Designing an antibody against a Tail Collar domain protein

The target is a Tail Collar domain protein from Pseudomonadota. Its site is a helical stretch with neighboring loops, offering a mix of nonpolar side chains and hydrogen-bonding groups.

Target sequence: MDPILGMIALFSFPFQMEGWAPCDGRLLPIMQYQALYSLMGTTYGGDGQSTFGIPKMAAPAQGMSYQIALNGVYPQRA

Starting antibody Fv: VH: QVQLQQSGPELVRPGVSVKISCKGSGYTFTRYAMHWVKQSHAESLEWIGVIFTLTGRTNYNQKFKDKATMTVDISSSTAYLELARLTSEDSAIYYCARSPLTRVPMDYWGQGTLVTVSS VL: DIVMTQTPKFLLVSAGDKVTITCKASQSIGNYLTWYQQKPGQSPKLLIYYASKRHTGVPDRFTGSGYGTDFTFTISTVQAEDLAVYFCQQVSQYPFTFGGGTKVEIK

Predicted starting complex, target first:
């Protein structure tokens, strides 16, 4: 099952999954992740010209990680 | 059949505003970004900006940020370009064009809307 | 802003000739370069994206190449219906800037 693009989930391991990024506030290039940028804009940082940010979320326990789906099904409005 | 149908020509006096529409059909409107492009003459294209139709988020070319306002109405699958405080330098053909969110090229264009600002 | 310098501005050619148009970017844009065709009285049409990939339905005589700053668009055997203005556009970063256009006329 493909995730919904921009979905945030908690994982019981700290390593980065393929197609996901840890929610550590990093900047991403807009042109590689335009669909995700279309949802979030610069809400979580970035210059809005070449970069945008993802949320920064501390894990609730050691060895866990929040990760955001960088790819997935584009959401629809209800 | 993908189609972008723009509103008709505008002849306006300096200092007023105009709002151009671009109705998309034949595709899922919210899965594509909408761009606006100004053509002042045959060999002059300028990118005005992009609006992401699902969220209404925009990126403007800084040159146009005080001139242009892009909006969408998802329920009618229509994008809008409003041009403020028109001068003769704003006389041009204005195009809407869509792009896929997974690729950046503008793959379908509207027919263009001629705006003429008369003195 | 990334400046796109497109040359030549004008070409007068015969049917069957090879047409070569170049675009030079003021900084590297990788392969994020697009070519459009605008026939008289029409809107632009997408021909080539990612520097070298033909859009669906575009004839084989239209090709593109390049990477970084220097890009070339070629019509291998120009036909009468190819009379148009051709534009490059970089789509590497905002604002998405166009070249100045090349008018191709067929004598």
């Amino acid at each position: 099952m493909d995730p919904i693009l921009g979905m945030i989930a908690l994982f019981s391991f700290p390593f980065q999954m393929e197609g996901w990024a840890p929610c550590d506030g990093r900047l991403l290039p807009i042109m590689q992740y335009q669909a995700l940028y279309s949802l979030m804009g610069t809400t979580y940082g970035g210059d809005g010209q070449s970069t945008f940010g993802i949320p920064k979320m501390a894990a609730p326990a050691q060895g866990m990680s929040y990760q955001i789906a960088l790819n997935g099904v584009y959401p629809q409005r209800a | 059949q993908v189609q972008l149908q723009q509103s008709g020509p505008e002849l306006v006096r300096p200092g007023v505003s105009v709002k151009i529409s671009c109705k998309g059909s034949g595709y899922t409107f919210t899965r594509y970004a909408m761009h606006w492009v100004k053509q002042s003459h045959a060999e002059s294209l300028e990118w005005i900006g992009v609006i992401f139709t699902l969220t209404g988020r925009t990126n403007y070319n800084q040159k146009f940020k005080d001139k242009a306002t892009m909006t969408v109405d998802i329920s009618s699958s229509t994008a809008y370009l409003e041009l403020a405080r028109l001068t003769s330098e704003d006389s041009a053909i204005y195009y809407c064009a869509r792009s896929p969110l997974t690729r950046v090229p503008m793959d379908y264009w509207g027919q263009g809307t001629l705006v003429t600002v008369s003195s | 802003d990334i400046v796109m310098t497109q040359t030549p501005k004008f070409l007068l050619v015969s049917a069957g000739d090879k047409v070569t148009i170049t675009c030079k970017a003021s900084q590297s844009i990788g392969n994020y370069l697009t070519w459009y065709q605008q026939k008289p009285g029409q809107s632009p049409k997408l021909l080539i994206y990612y520097a070298s990939k033909r859009h669906t339905g575009v004839p084989d005589r239209f090709t593109g190449s390049g990477y970084g700053t220097d890009f070339t668009f070629t019509i291998s055997t120009v036909q009468a219906e190819d009379l148009a203005v051709y534009f490059c556009q970089q789509v590497s970063q905002y604002p998405f800037t166009f070249g100045g256009g090349t008018k191709v006329e067929i004598k």

Numbering runs sequentially along each chain, without an antibody numbering scheme. All structures and binding outcomes here are computed, and none has been tested by experiment. Each candidate is made from, and compared with, the best design so far, called the parent.

Which is predicted to bind more strongly, the parent or a candidate with heavy-chain Leu54 to Asp, heavy-chain Leu101 to Ser and light-chain Tyr94 to Phe? The parent, by far. Both leucines lie against target Tyr74, and Tyr94 against target Ile30, Met31 and Gln49. The candidate cannot be placed reliably, but polar replacements plausibly sacrifice the cover over Tyr74.

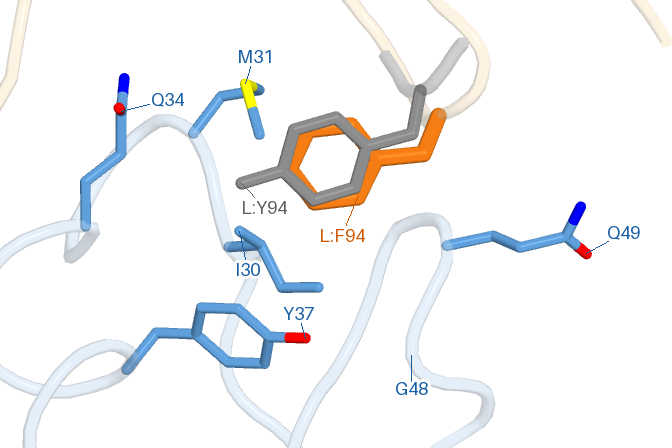
Light-chain Tyr94 to Phe near target Ile30, Met31 and Gln49, with the old side chain gray, the new orange and the target blue. These views use one predicted model apiece and draw its polar contacts as dashes; the text follows the consensus of the predictions, so the two can differ.

Does heavy-chain Phe52 to Thr with Leu101 to Val bind more tightly or more loosely? Much more loosely, the prediction says. Phe52 spans target Gln34, Tyr37 and Ser38, while Leu101 meets target Ala35 and Tyr74. No dependable pose emerges; the shorter side chains may fail to reach.

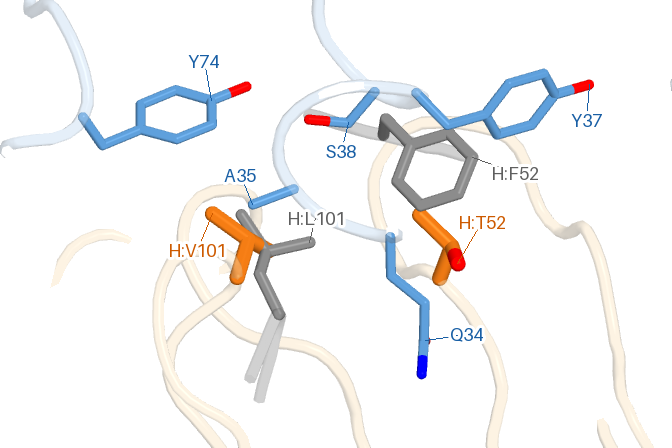
Heavy-chain Phe52 to Thr and Leu101 to Val near target Tyr37 and Tyr74.

Is a candidate with heavy-chain Thr55 to Asp and light-chain Phe96 to Gly a tighter or looser binder? Far looser, as modelled. Thr55 hydrogen-bonds to the target's Ser38 backbone and rests on its Leu39; Asp only grazes the surface. Gly also gives up Phe96's contact with target Met31. A new bond from heavy-chain Arg57 to the Ser38 backbone apparently cannot compensate.

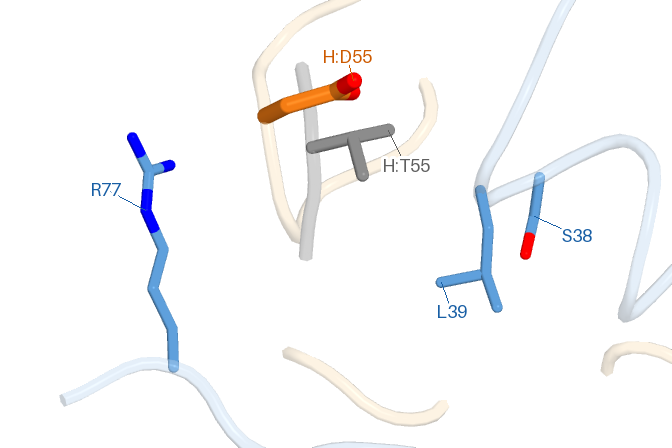
Heavy-chain Thr55 to Asp near target Ser38 and Leu39.

How would heavy-chain Leu101 to Thr with light-chain Val91 to Pro change engagement? It is predicted to weaken greatly, leaving the pose uncertain. Thr offers less nonpolar surface to target Ala35 and Tyr74. Val91 only brushes target Met31, but proline could distort its loop.

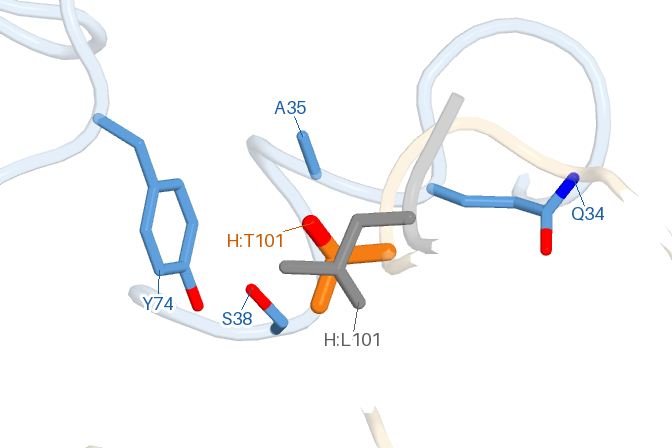
Heavy-chain Leu101 to Thr near target Ala35 and Tyr74.

What happens with heavy-chain Thr55 to Asn, heavy-chain Arg57 to Tyr and light-chain Tyr94 to Asn? Predicted binding deteriorates sharply. Arg57 hydrogen-bonds to target Thr43 and the Leu39 and Met40 backbones. With the contacts at target Ser38 and Met31 also at stake and no trustworthy pose, the cause stays open.

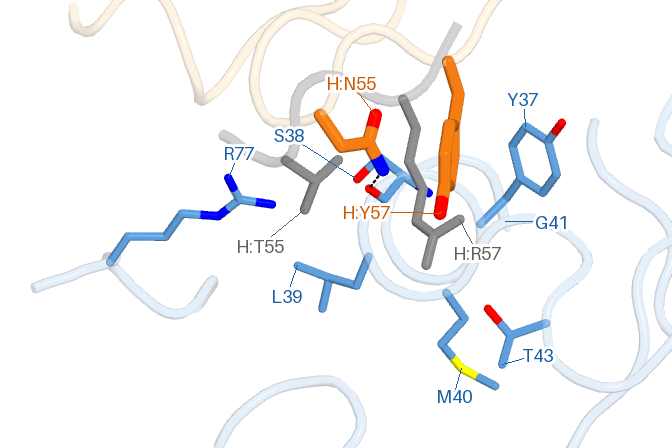
Heavy-chain Thr55 to Asn and Arg57 to Tyr near target Ser38, Leu39 and Met40.

Which ranks higher, the parent or heavy-chain Phe52 to His with light-chain Ser92 to Lys? The parent probably binds more strongly in the model. The smaller, more polar His keeps target Ser38 but loses Gln34 and Tyr37, a likely cost. Lys, like Ser, hardly reaches target Met31.

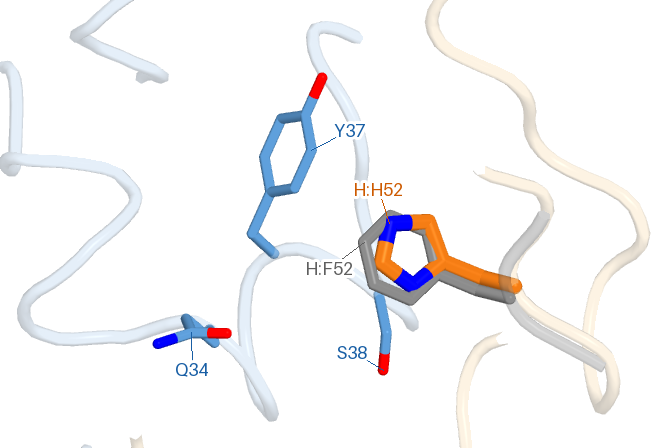
Heavy-chain Phe52 to His near target Gln34, Tyr37 and Ser38.

Does heavy-chain Arg57 to Ile with Asn59 to Val tighten or loosen binding? It is predicted to tighten it, and this becomes the parent. Arg57's hydrogen bonds go, as do Asn59's to target Tyr37 and the Gly48 backbone. Both new side chains settle against Tyr37, Ile also meets target Gly41, and the heavy-chain Leu101 backbone bonds to target Gln34. Nonpolar contact may repay the lost bonds, which must compete with water.

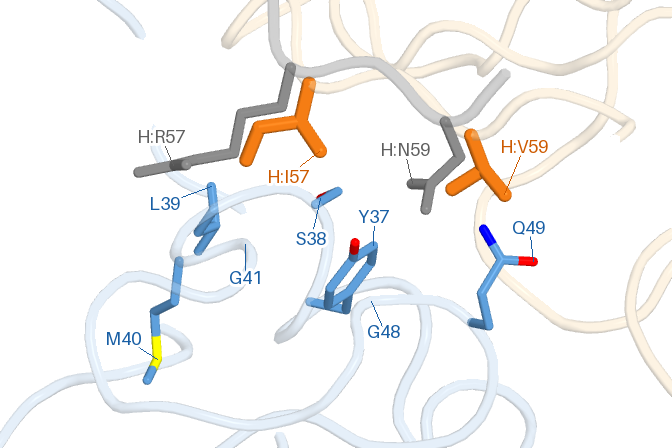
Heavy-chain Arg57 to Ile and Asn59 to Val near target Tyr37 and Gly41.

Is a candidate with heavy-chain Thr55 to Gly, heavy-chain Leu101 to Ile and light-chain Tyr94 to Glu tighter or looser? Far looser by prediction, with no settled pose. Gly removes the hydroxyl facing target Ser38, Ile branches differently beside target Tyr74, and Glu brings charge to nonpolar target Ile30 and Met31. Any could contribute.

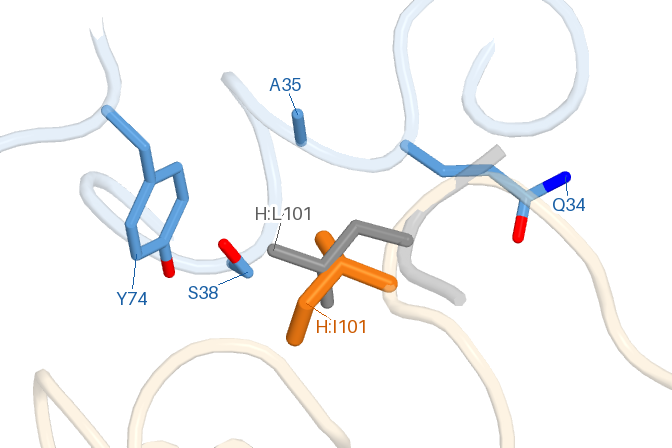
Heavy-chain Leu101 to Ile near target Ala35 and Tyr74.

How would heavy-chain Leu54 to Ala, heavy-chain Thr102 to Gly and light-chain Tyr94 to Ser affect engagement? Modelled engagement weakens greatly, and the placement is unclear. Trimming Leu54 and Tyr94 presumably uncovers target Tyr74, Arg77, Ile30 and Met31. Gly may loosen the loop where Thr102's backbone bonds to target Gln34.

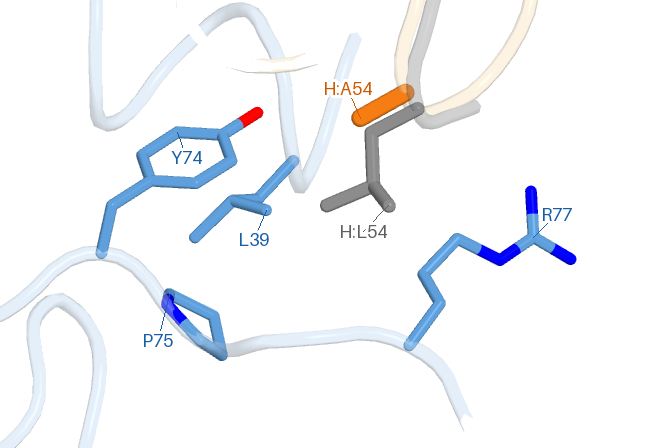
Heavy-chain Leu54 to Ala near target Tyr74 and Arg77.

What follows from heavy-chain Thr102 to Leu with Arg103 to Trp? Predicted binding falls steeply. Both positions sit by target Gln34, which Arg103 only skims. The added bulk may crowd this spot, though no reliable pose shows it.

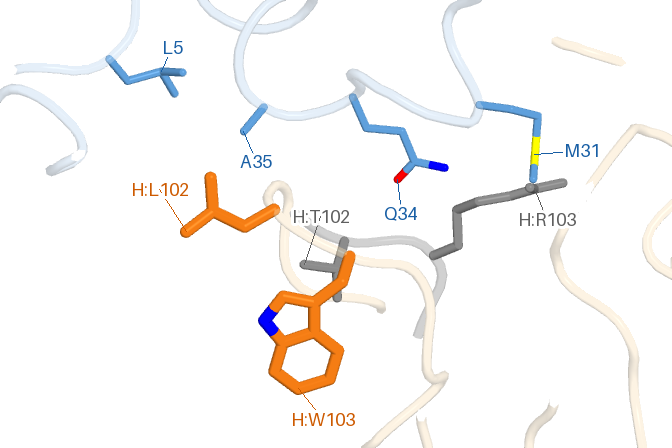
Heavy-chain Thr102 to Leu and Arg103 to Trp near target Met31 and Gln34.

Which binds more strongly, the parent or heavy-chain Val104 to Ala with Met106 to Phe? The candidate appears stronger in the prediction and becomes the parent. Neither position touches the target steadily, before or after, and other contacts with target Gln34 and Ile30 are lost. The contacts do not explain the gain; the third heavy-chain loop may be better supported.

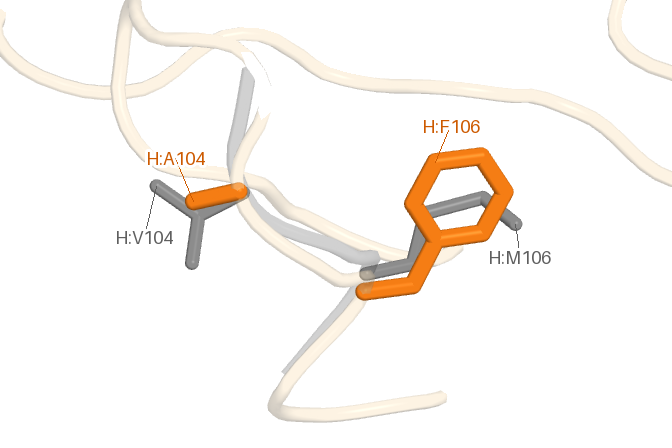
Heavy-chain Val104 to Ala and Met106 to Phe, with no target residue close enough to draw.

Does heavy-chain Arg103 to Asn with light-chain Gln93 to Trp bind more tightly or more loosely? More loosely, as computed. In this parent, Arg103 lies along target Met31 and hydrogen-bonds to its backbone. The shorter Asn loses that hold, and Trp, like Gln, merely grazes Met31.

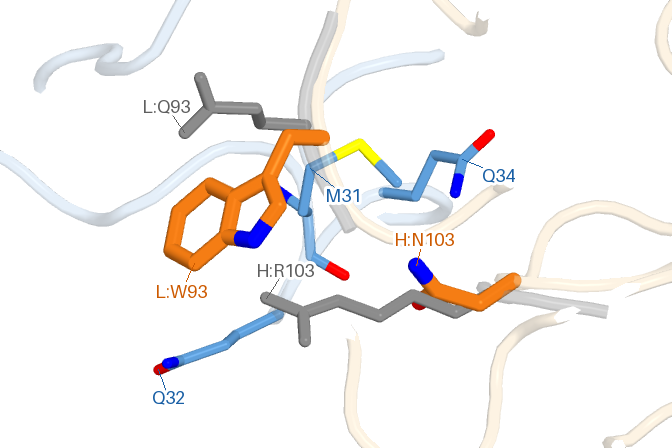
Heavy-chain Arg103 to Asn and light-chain Gln93 to Trp near target Met31.

Is heavy-chain Leu101 to Gln with Arg103 to Asn tighter or looser? Much looser by prediction, with no dependable pose. The same Asn now accompanies a polar amide facing target Ala35 and Tyr74, so the steeper fall suggests that Leu101 matters.

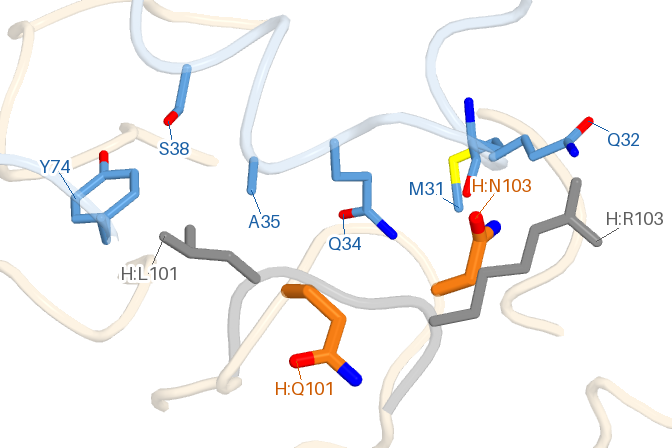
Heavy-chain Leu101 to Gln and Arg103 to Asn, laid onto the parent's pose near target Met31 and Tyr74.

How would heavy-chain Phe52 to Met, heavy-chain Leu54 to Val and light-chain Ser92 to Tyr alter engagement? It is expected to weaken sharply, and the pose is unresolved. Met and Val stay nonpolar, so shape may matter against target Tyr37 and Tyr74. Tyr could also crowd the edge near target Met31.

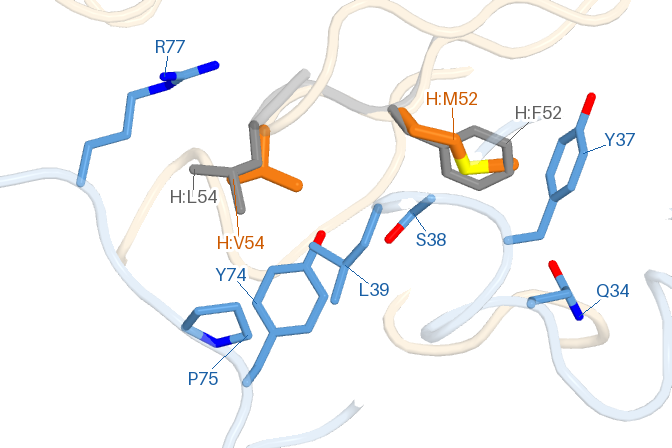
Heavy-chain Phe52 to Met and Leu54 to Val, laid onto the parent's pose near target Tyr37 and Tyr74.

What happens with heavy-chain Val59 to Gln and Arg103 to Phe? Computed binding deteriorates greatly, without a credible pose. Phe cannot make Arg103's hydrogen bond to target Met31. Gln may be too long where Val59 now just brushes target Tyr37, Gly48 and Gln49.

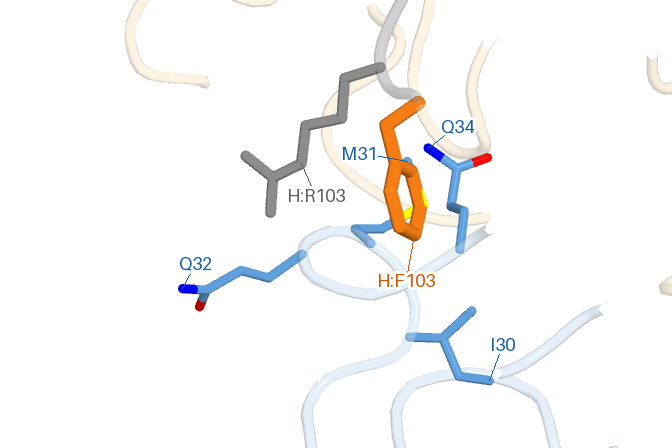
Heavy-chain Arg103 to Phe, laid onto the parent's pose near target Met31 and Gln34.

Which is stronger, the parent or heavy-chain Arg31 to Leu with Thr102 to His? The parent, by a wide predicted margin. Arg31 scarcely reaches target Tyr74 and Gln76. His might disturb Thr102's backbone bond to target Gln34, but the pose is too uncertain to say.

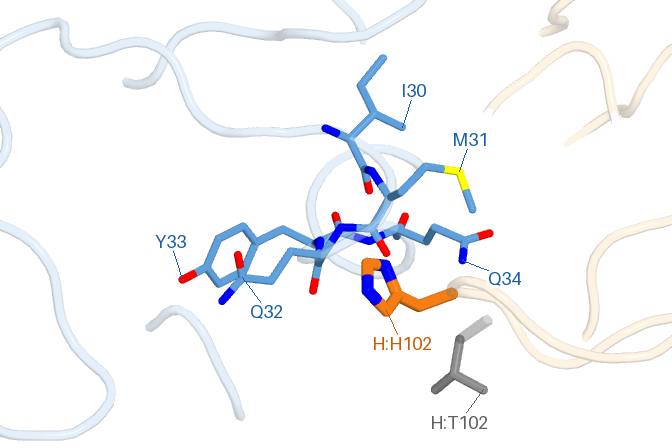
Heavy-chain Thr102 to His, laid onto the parent's pose near target Gln34.

Does a candidate with heavy-chain Val59 to Asn, heavy-chain Pro105 to Met and light-chain Tyr94 to Phe bind more tightly or more loosely? More tightly in the model, making it the parent. Asn59 restores hydrogen bonds to target Tyr37 and the Gly48 backbone. Phe94 adds target Ile30 to its Met31 contact and bonds backbone to backbone with target Gln49. Position 105 stays off the target, and heavy-chain Thr102 loses its bond to target Gln34. No single mutation can take the credit, but Phe94, seen earlier in a much poorer candidate, evidently suits this setting.

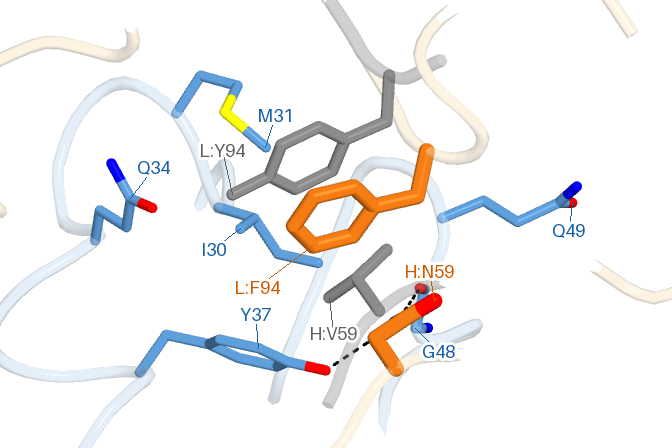
Heavy-chain Val59 to Asn and light-chain Tyr94 to Phe near target Ile30, Tyr37 and Gln49.

Is a candidate with heavy-chain Phe52 to His, light-chain Ser92 to Leu and light-chain Phe94 to Tyr tighter or looser? Far looser, as predicted. His again loses target Gln34, while Leu hardly touches target Met31. Tyr94 actually adds contact with target Gln49. His52 is a suspect, but the contacts do not explain so large a drop.

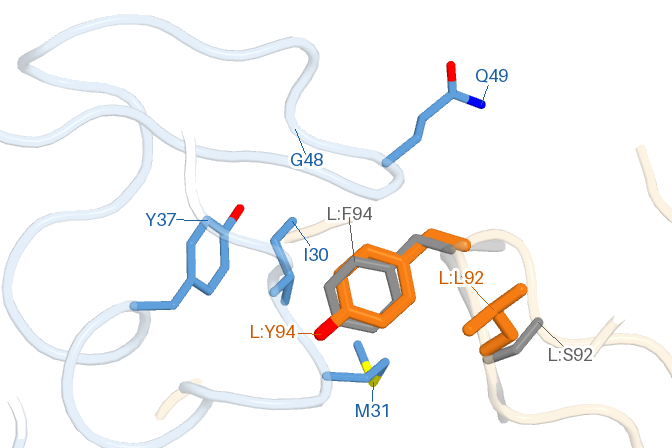
Light-chain Ser92 to Leu and Phe94 to Tyr near target Met31 and Gln49.

The best design carries heavy-chain Arg57 to Ile, Val104 to Ala, Pro105 to Met and Met106 to Phe, plus light-chain Tyr94 to Phe, with heavy-chain Asn59 restored. It is predicted to bind far better than the start, with a confidently modelled interface.

Final sequence: VH: QVQLQQSGPELVRPGVSVKISCKGSGYTFTRYAMHWVKQSHAESLEWIGVIFTLTGITNYNQKFKDKATMTVDISSSTAYLELARLTSEDSAIYYCARSPLTRAMFDYWGQGTLVTVSS VL: DIVMTQTPKFLLVSAGDKVTITCKASQSIGNYLTWYQQKPGQSPKLLIYYASKRHTGVPDRFTGSGYGTDFTFTISTVQAEDLAVYFCQQVSQFPFTFGGGTKVEIK

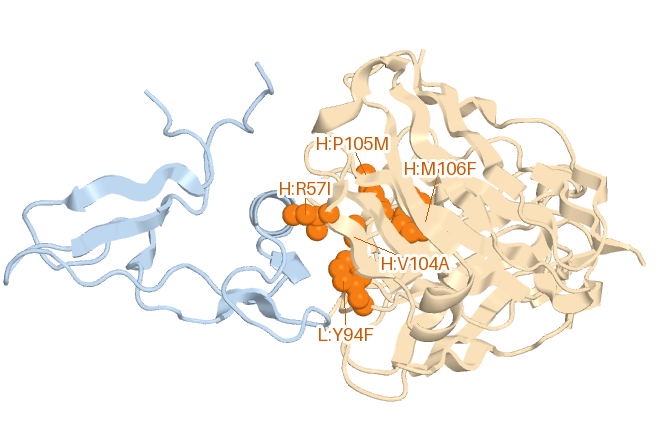
The final complex, target pale blue and binder pale orange, with side chains that differ from the start as orange spheres.

The predictions favor well-fitted nonpolar side chains: heavy-chain Phe52 over target Gln34, Tyr37 and Ser38, heavy-chain Leu54 and Leu101 around target Tyr74, and heavy-chain Ile57 along target Leu39 to Gly41. Target Met31 takes an aromatic cluster of light-chain Tyr32, Phe94 and Phe96. Small polar side chains supply hydrogen bonds, from heavy-chain Thr55 to the target's Ser38 backbone and from heavy-chain Asn59 to its Tyr37 and Gly48.

They disfavor shrinking, reshaping or adding charge to the anchors at heavy-chain 52, 54, 55 and 101, and replacing heavy-chain Thr102 or Arg103. Heavy-chain 104 to 106 accept change despite making no steady contact. Since mutations always came in groups, each preference remains an inference.